A valine on a β-strand, with arginines close by, lies at the centre of the site considered here. It belongs to a cupin 2 conserved barrel domain-containing protein from Roseobacteraceae, and the binder is a nanobody. Every structure and every verdict on binding below comes from computation, not experiment.

The target sequence is: MALNLIELLTAPDGQPFLDSSDVEFRSSNNDLMGKMARMSEPTSCRHMVFIELPAGFQSTTRVPDCDQIAVVLSGRLRIVATEGAVRSVQAGEVFRLPRAETSSHTLEVVGQETVTIMVVQA

The starting nanobody is: DVQLVESGGGLVQPGGSLRLSCAASGRADSLVLYGWFRQAPGKEREFVVAIMIDGSTKDAVSLEGRFTISRDNAKNTVYLQINSLRPEDTAVYYCASSNTYNVRRVDDARSYDYWGQGTLVTVSS

Co-folded model of the target and the binder:
């Protein structure tokens, strides 16, 4: 089973779109484990924050000031790209919002549960 | 997970009307796109109409506006109203949905992750 990374990308015509790709895992060369772990390519980051969003939350329109990778830890969240792309994400899903004008979006809590996310900023 | 169940198909006379229902269950509150597709015998599946979470719709131009989608948020149900039925409308009608969309691709079957089993509409002379 593959881990998907959901991304807000820019199409060749300049329009934003939501897509996903599988995270690539490679075998570790760590002989101490007996069964080799599989790892993705490391990603540099500067800061990390945990955020709680209450039921009914809807953000204003935001443009990320840095690359952001977020993991939904609990609840359900909706990503609404300004120019006509929408994605619902739930606990266990990972999404990336690049630093780009085409990454303009809002975030909305879906349902009645508080959403908890971990945001890693590069 | 998400399950979609269509109902309302059957035998109708030309010129009649029919309303199909698609009930979504499971994690249906994450769905942001519903669509109707149809497949006539010996033909490829084709797009009929879609409704997005913001209430906007897109319909297949070739169907001349005879097909209207609507949504009942309280019941997690979408409907397909088919008017002025013709024999060429005979097909299995499928409800489809997704937790994501790009507005320019909502008429593409590949945009839909969940599919019902279909309901048969037969228009007889």
């Amino acid at each position: 089973m593959a881990l998907n990374l959901i991304e807000l990308l820019t199409a060749p015509d300049g329009q934003p779109f939501l897509d996903s790709s599988d995270v690539e895992f490679r075998s570790s060369n760590n002989d101490l484990m007996g069964k080799m772990a599989r790892m993705s390519e490391p990603t540099s980051c500067r800061h990390m924050v945990f955020i709680e969003l209450p039921a009914g939350f809807q953000s204003t329109t935001r443009v990320p000031d840095c690359d952001q990778i977020a993991v939904v830890l609990s609840g359900r969240l909706r990503i609404v790209a300004t120019e006509g792309a929408v994605r619902s994400v739930q606990a266990g899903e990972v999404f990336r919002l690049p630093r780009a004008e085409t990454s303009s979006h809002t975030l909305e809590v879906v349902g009645q549960e508080t959403v908890t996310i971990m945001v890693v900023q590069a | 997970d998400v399950q979609l169940v269509e109902s309302g198909g059957g035998l109708v006379q030309p010129g009649g009307s029919l309303r199909l229902s698609c009930a979504a269950s499971g994690r249906a509150d994450s769905l942001v796109l519903y669509g109707w597709f149809r497949q006539a015998p010996g033909k490829e599946r084709e797009f009929v109409v879609a409704i997005m979470i913001d209430g906007s719709t897109k319909d297949a131009v070739s169907l001349e506006g005879r097909f209207t989608i609507s949504r009942d948020n309280a019941k997690n149900t979408v409907y397909l109203q088919i008017n002025s039925l013709r024999p060429e409308d005979t097909a299995v009608y499928y409800c489809a949905s997704s937790n994501t969309y790009n507005v320019r691709r909502v008429d593409d079957a590949r945009s839909y992750d969940y599919w019902g089993q279909g309901t048969l509409v037969t228009v007889s002379s």

Residues are numbered sequentially along each chain, not by an antibody scheme. The nanobody's CDR3 loop runs along the target strand containing that valine, Val86. Binder residues Asn99, Tyr101 and Val103 form backbone-to-backbone hydrogen bonds with target Ser88, Val86 and Gly84, respectively, while CDR1 reaches target Arg76 and Gln90. All mutations are in the binder, and each variant is built on the current lead, initially this starting design.

A variant combining Arg27 to Gln, Val32 to Tyr and Arg104 to Gln is assessed for binding, and is predicted to bind far less strongly than the current lead. In the lead, Arg27 hydrogen-bonds to target Gln90, Val32 rests on target Val86, and Arg104 forms a salt bridge with target Asp13. Glutamine cannot supply that charge, and tyrosine needs more room than valine. The variant has no reliable modelled pose, however, and the loss cannot be assigned to one mutation.

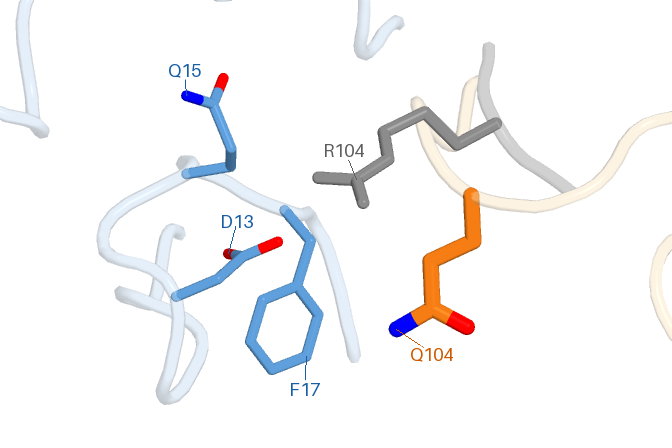
Arg104 to Gln is laid onto the lead's pose near target Asp13, Gln15 and Phe17, with the old side chain gray, the new one orange and target residues blue. Only one of the repeated predictions is pictured each time, with dashes for its possible hydrogen bonds; the text follows the consensus of the predictions, so the two can differ.

The predicted effect of Val32 to Tyr, Asn102 to Asp and Val103 to Thr together is a large reduction in binding. Asn102 normally lies against target Phe17 and hydrogen-bonds to the backbone of target Leu18, while Val103 covers target Gly84. Aspartate lacks the amide's hydrogen-bond donor, and threonine makes a nonpolar contact more polar. Either could matter, as could the tyrosine, but no dependable pose emerges to distinguish them.

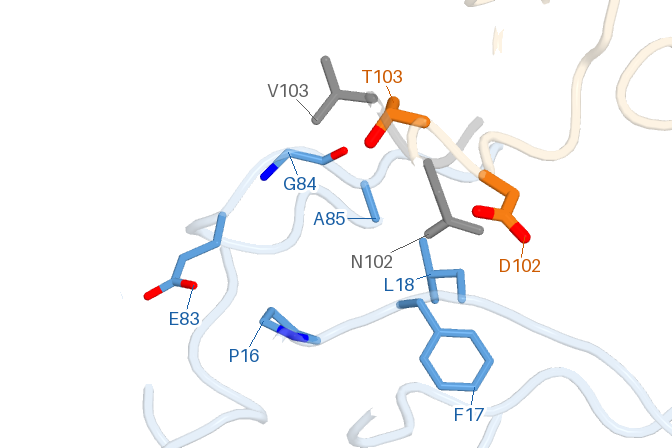
Asn102 to Asp and Val103 to Thr are overlaid on the lead's pose beside target Phe17, Leu18 and Gly84.

The Tyr101 to Val variant is expected to bind much less strongly. Tyr101 both pairs with the backbone of target Val86 and packs against that residue. Valine could in principle keep the backbone bond, yet the variant finds no convincing placement. The contacts do not explain why.

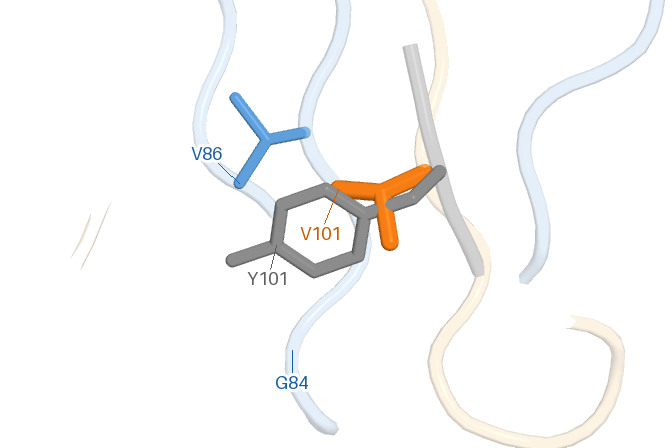
Tyr101 to Val is shown with target Gly84 and Val86.

When Ser30 to Thr is assessed, the variant is predicted to bind about as strongly as the current lead. Both residues make a backbone hydrogen bond with target Ser88, so the added methyl group appears to be tolerated without contributing. Serine is retained.

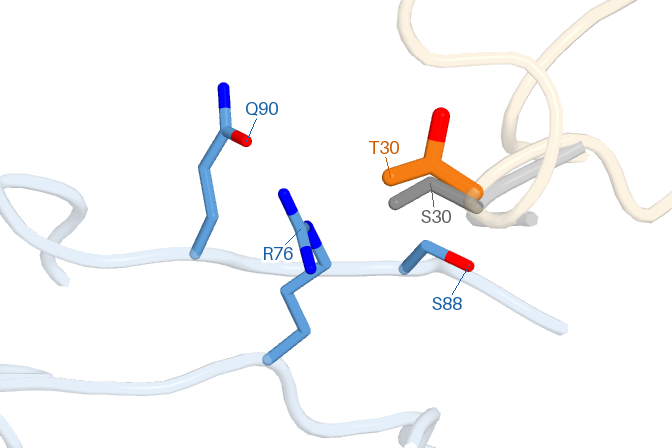
Ser30 to Thr is shown with target Arg76, Ser88 and Gln90.

What Thr100 to Asp does to computed binding is reduce it sharply. Thr100 hydrogen-bonds to the backbone of target Val86 and packs against target Arg87. A carboxylate might seem a good partner for that arginine, but the variant yields no trustworthy pose. Threonine's combination of a hydroxyl and a methyl group may suit this position better than a charge.

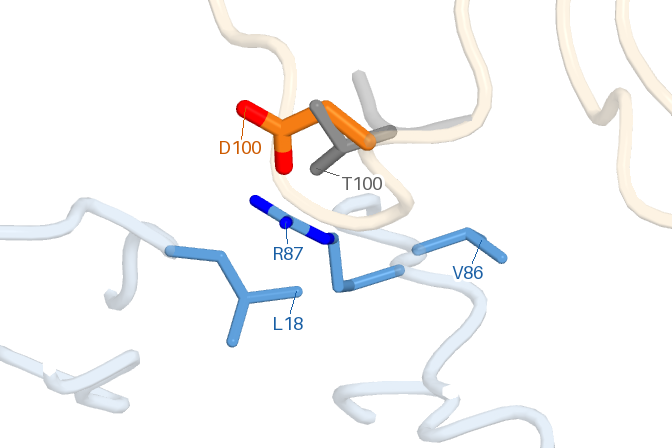
Thr100 to Asp is overlaid on the lead's pose near target Leu18, Val86 and Arg87.

A variant carrying Asp29 to Leu, Ser30 to Arg and Asn102 to Tyr is expected to bind far less strongly. Leucine cannot reproduce Asp29's salt bridge with target Arg76, and Arg30 brings positive charge to the same neighbourhood. Tyrosine also replaces the small amide beside target Phe17 and Leu18 with a bulky ring. Without a settled pose, these remain possible causes only.

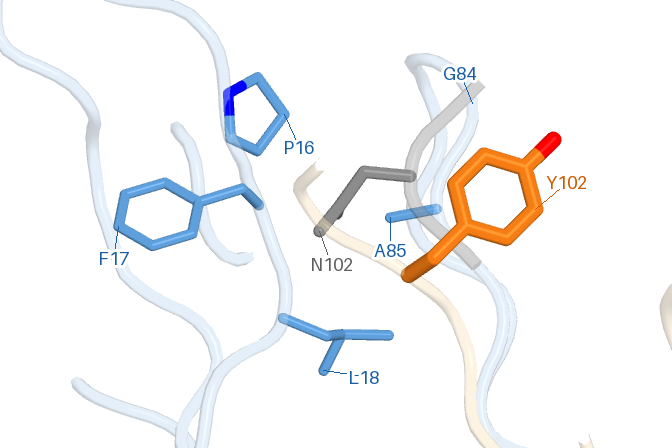
Asn102 to Tyr is overlaid on the lead's pose beside target Pro16, Phe17 and Leu18.

Thr100 to Ser, Tyr101 to Phe and Asn102 to Leu are assessed together, and predicted binding falls far below that of the current lead. The mutations look mild, removing a methyl group, removing a hydroxyl and exchanging an amide for a hydrocarbon. All three, however, fall in the stretch that meets target Val86, Arg87 and Leu18. The complex cannot be modelled with confidence, and their separate effects are unknown.

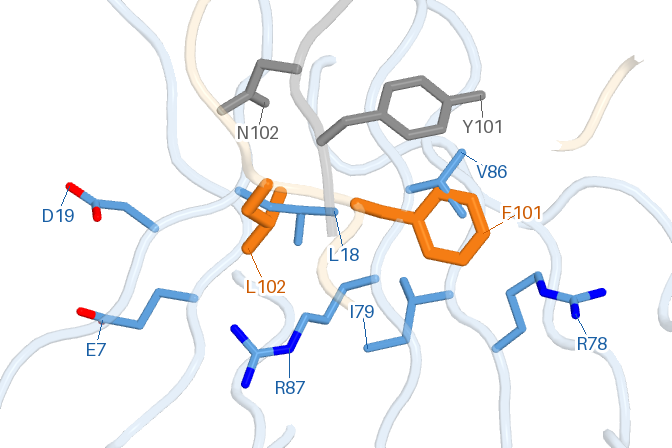
Tyr101 to Phe and Asn102 to Leu are overlaid on the lead's pose near target Leu18, Arg78 and Val86.

The computed effect of Asn102 to Val alone is a large loss of binding. No reliable pose remains, so this position is sensitive in its own right. Valine could offer target Phe17 a nonpolar surface, but its side chain cannot hydrogen-bond to the backbone of target Leu18. A need for the neutral amide would also fit the results with aspartate, tyrosine and leucine, although those had accompanying mutations.

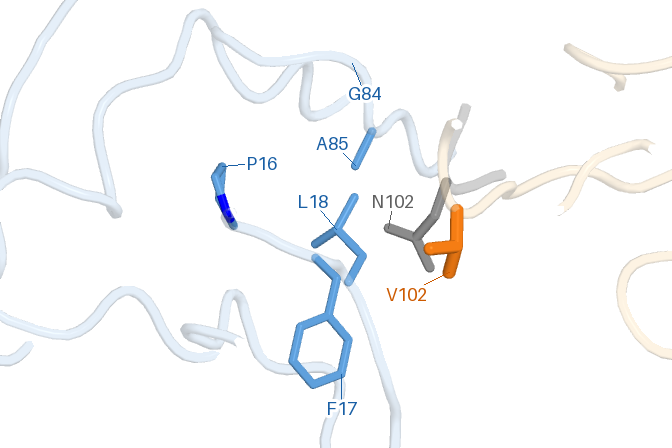
Asn102 to Val is overlaid on the lead's pose beside target Phe17, Leu18 and Ala85.

The variant with Thr100 to Asp, Asn102 to Val and Arg104 to His is expected to bind much less strongly. It has no credible pose, and the first two mutations are each damaging alone. Histidine, shorter and mostly uncharged, is an unlikely substitute in the salt bridge to target Asp13, but its own cost is hidden here.

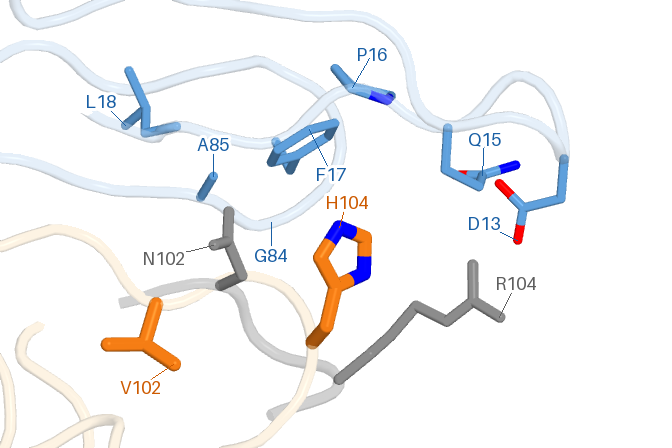
Asn102 to Val and Arg104 to His are overlaid on the lead's pose near target Asp13, Gln15, Phe17 and Leu18.

Assessed as a set, Asp29 to Glu, Val32 to Lys and Thr100 to Val give far weaker predicted binding than the current lead. Glutamate keeps the charge that pairs with target Arg76 but lengthens its reach. Lysine puts a charge where valine touched target Val86, and Val100 has no hydroxyl to offer that residue's backbone. The placement becomes uncertain, and no single mutation can be blamed.

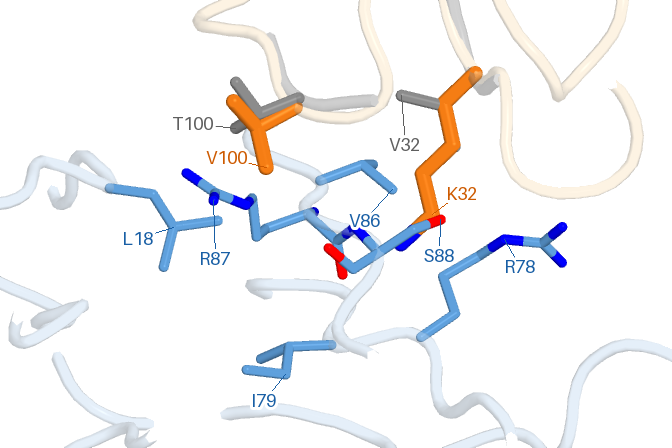
Thr100 to Val and Val32 to Lys are overlaid on the lead's pose near target Arg78, Val86 and Arg87.

The combined effect of Asp29 to Arg, Tyr101 to Ser and Val103 to Asn is to cut predicted binding steeply. The first turns an attraction to target Arg76 into a likely repulsion. The others put polar side chains where the lead packs against target Val86 and Gly84. Any of these might contribute, since no dependable pose is found.

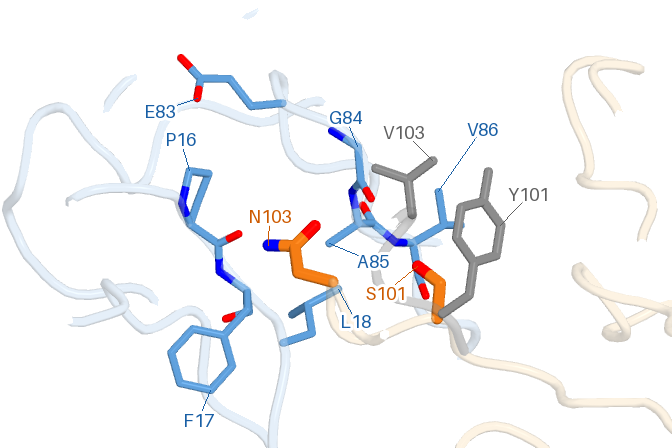
Tyr101 to Ser and Val103 to Asn are overlaid on the lead's pose near target Gly84, Ala85 and Val86.

The Arg27 to Lys variant is expected to bind about as strongly as the current lead. Lysine preserves the hydrogen bond to target Gln90, suggesting that either long, flexible donor will serve. Arginine stays, and the starting design is still the lead.

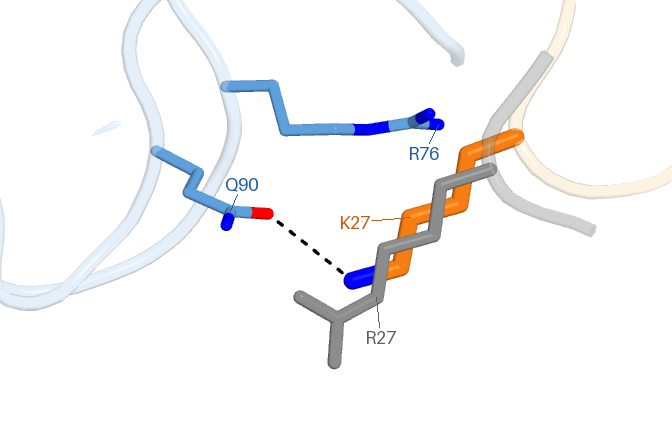
Arg27 to Lys is shown with target Arg76 and Gln90.

When Val32 to Ile is assessed, the variant is predicted to bind far less strongly. Isoleucine keeps the contact with target Val86 and also reaches target Arg87, but the binder shifts. Ser30 now touches target Gln90, and Asn102 bonds to the backbone of target Glu83. Lost are Arg27's bond to target Gln90, Asp29's salt bridge with target Arg76 and Asn102's packing on target Phe17. One extra carbon seems enough to displace the interface, a size limit consistent with the tyrosine and lysine variants.

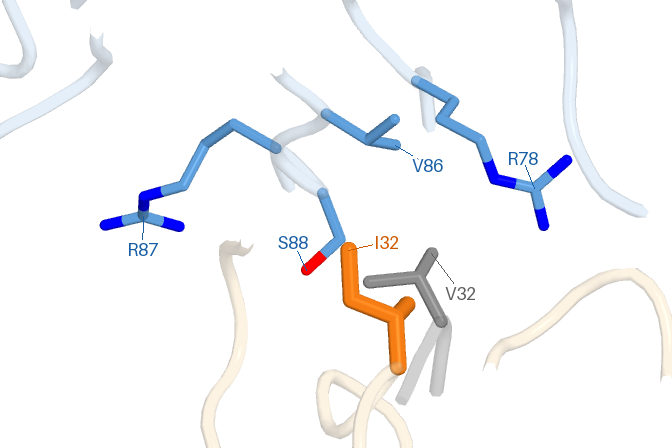
Val32 to Ile is shown with target Arg78, Val86, Arg87 and Ser88.

What Asn99 to Leu does to predicted binding is improve it. The backbone hydrogen bond with target Ser88 survives, and leucine adds packing against the same residue. Arg27 also gains packing against target Gln90. Because the bond uses main-chain atoms, the side chain is apparently free to supply nonpolar contact. This variant becomes the current lead.

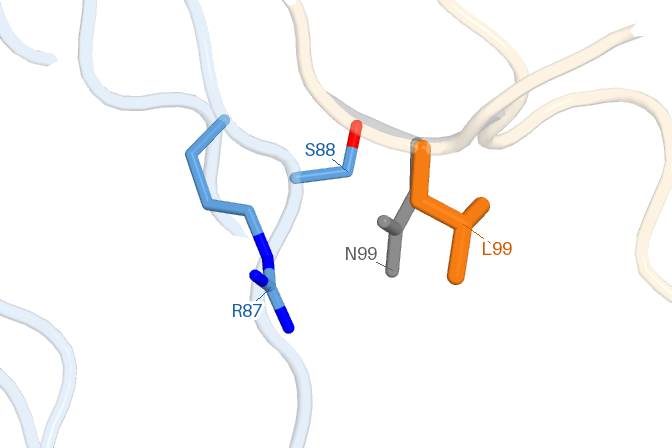
Asn99 to Leu is shown with target Arg87 and Ser88.

The Tyr101 to Val variant, now built on Leu99, is expected to bind more strongly than the current lead. Valine keeps both the backbone bond and the packing with target Val86. Leu99 gains contact with target Arg87, and Thr100 with target Leu18. In exchange, Thr100 and Val103 lose their bonds to the backbone of target Val86 and Gly84, and Arg27 approaches the like-charged target Arg87.

The same mutation was strongly unfavourable with Asn99, so its value depends on its neighbour. Perhaps leucine steadies the loop enough for it to settle around a smaller side chain, though the contacts do not establish this. Both Leu99 and Val101 are carried forward.

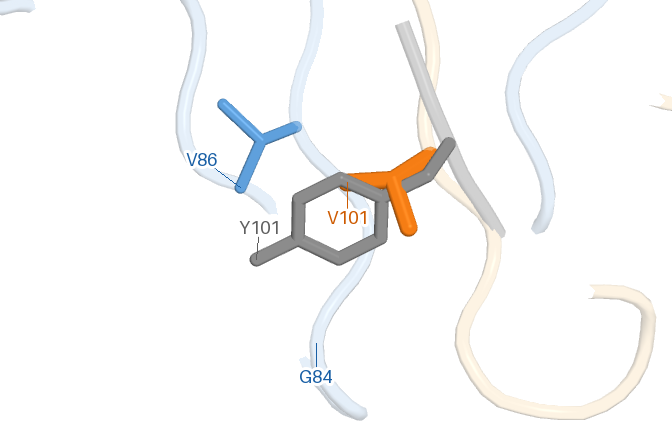
Tyr101 to Val, in the Leu99 background, is shown with target Gly84 and Val86.

Ile53 to Tyr, Ser98 to Gly and Asp108 to Asn are assessed together, and the variant is predicted to bind more strongly than the current lead. Ile53, in CDR2, only packs against target Arg78. Tyrosine keeps that contact, reaches target Val86 and hydrogen-bonds to target Arg78 and Glu108, as suits a ring tipped with a hydroxyl. Asp29 gains a backbone bond to target Arg78. Arg27 trades the vicinity of target Arg87 for that of target Arg76, losing its packing on target Gln90 and a salt bridge with target Glu93.

Binder positions 98 and 108 make no persistent target contact before or after, but could influence the loop's shape, so tyrosine cannot take sole credit. All three mutations enter the lead.

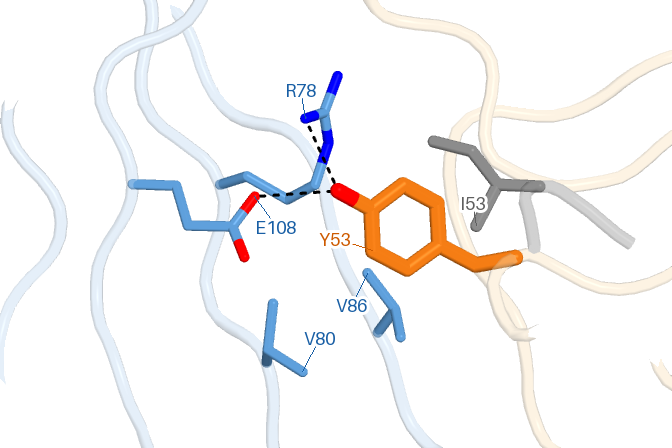
Ile53 to Tyr is shown with target Arg78, Val80, Val86 and Glu108.

The effect of Ser30 to Asp is to reduce computed binding. The backbone bond to target Ser88 persists, and a hydrogen bond that Ser30 now makes to target Arg76 becomes a salt bridge. However, Arg27 moves away from that arginine and Asp29 loses its packing on target Val110. Asp29 already pairs with target Arg76, so a second carboxylate may compete with it in a way that neutral serine or threonine would not. Serine is kept.

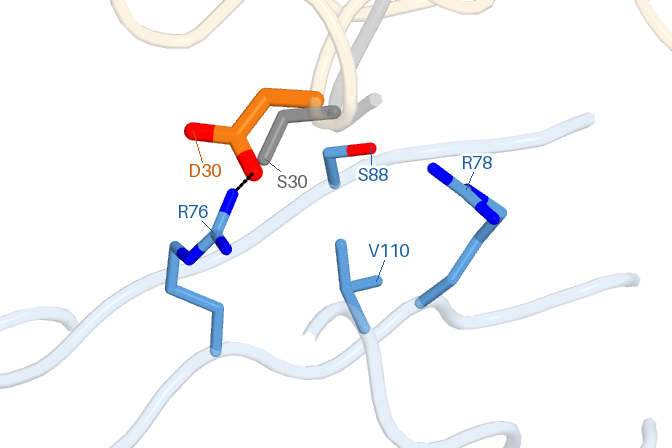
Ser30 to Asp is shown with target Arg76, Arg78, Ser88 and Val110.

The best design overall therefore carries Ile53 to Tyr, Ser98 to Gly, Asn99 to Leu, Tyr101 to Val and Asp108 to Asn. Its interface is modelled with confidence, and it is predicted to bind far more strongly than the starting nanobody.

Its sequence is: DVQLVESGGGLVQPGGSLRLSCAASGRADSLVLYGWFRQAPGKEREFVVAIMYDGSTKDAVSLEGRFTISRDNAKNTVYLQINSLRPEDTAVYYCASGLTVNVRRVDNARSYDYWGQGTLVTVSS

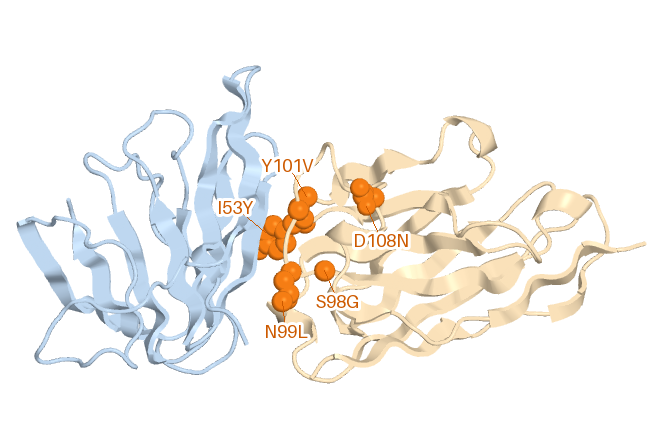
The final complex is shown with the target pale blue, the binder pale orange and the side chains that differ from the start as orange spheres.

For this target, the predictions favour a CDR3 that pairs its backbone with target Val86 and Ser88, using leucine at binder position 99 and, given that leucine, valine at 101. They favour threonine at 100, against target Leu18 and Arg87, and asparagine at 102, against target Phe17 and Leu18. Arg104 supplies a salt bridge to target Asp13, although it is never varied alone.

Outside CDR3, the preferred arrangement has a compact valine at 32 and a tyrosine at 53, both against target Arg78 and Val86, with the tyrosine's benefit seen only alongside Gly98 and Asn108. Asp29 pairs with target Arg76, position 30 takes a small hydroxyl side chain, and position 27 accepts arginine or lysine for target Gln90. The predictions argue against enlarging residue 32, replacing the amide at 102, or adding aspartate at 30 or 100 simply because a target arginine is near.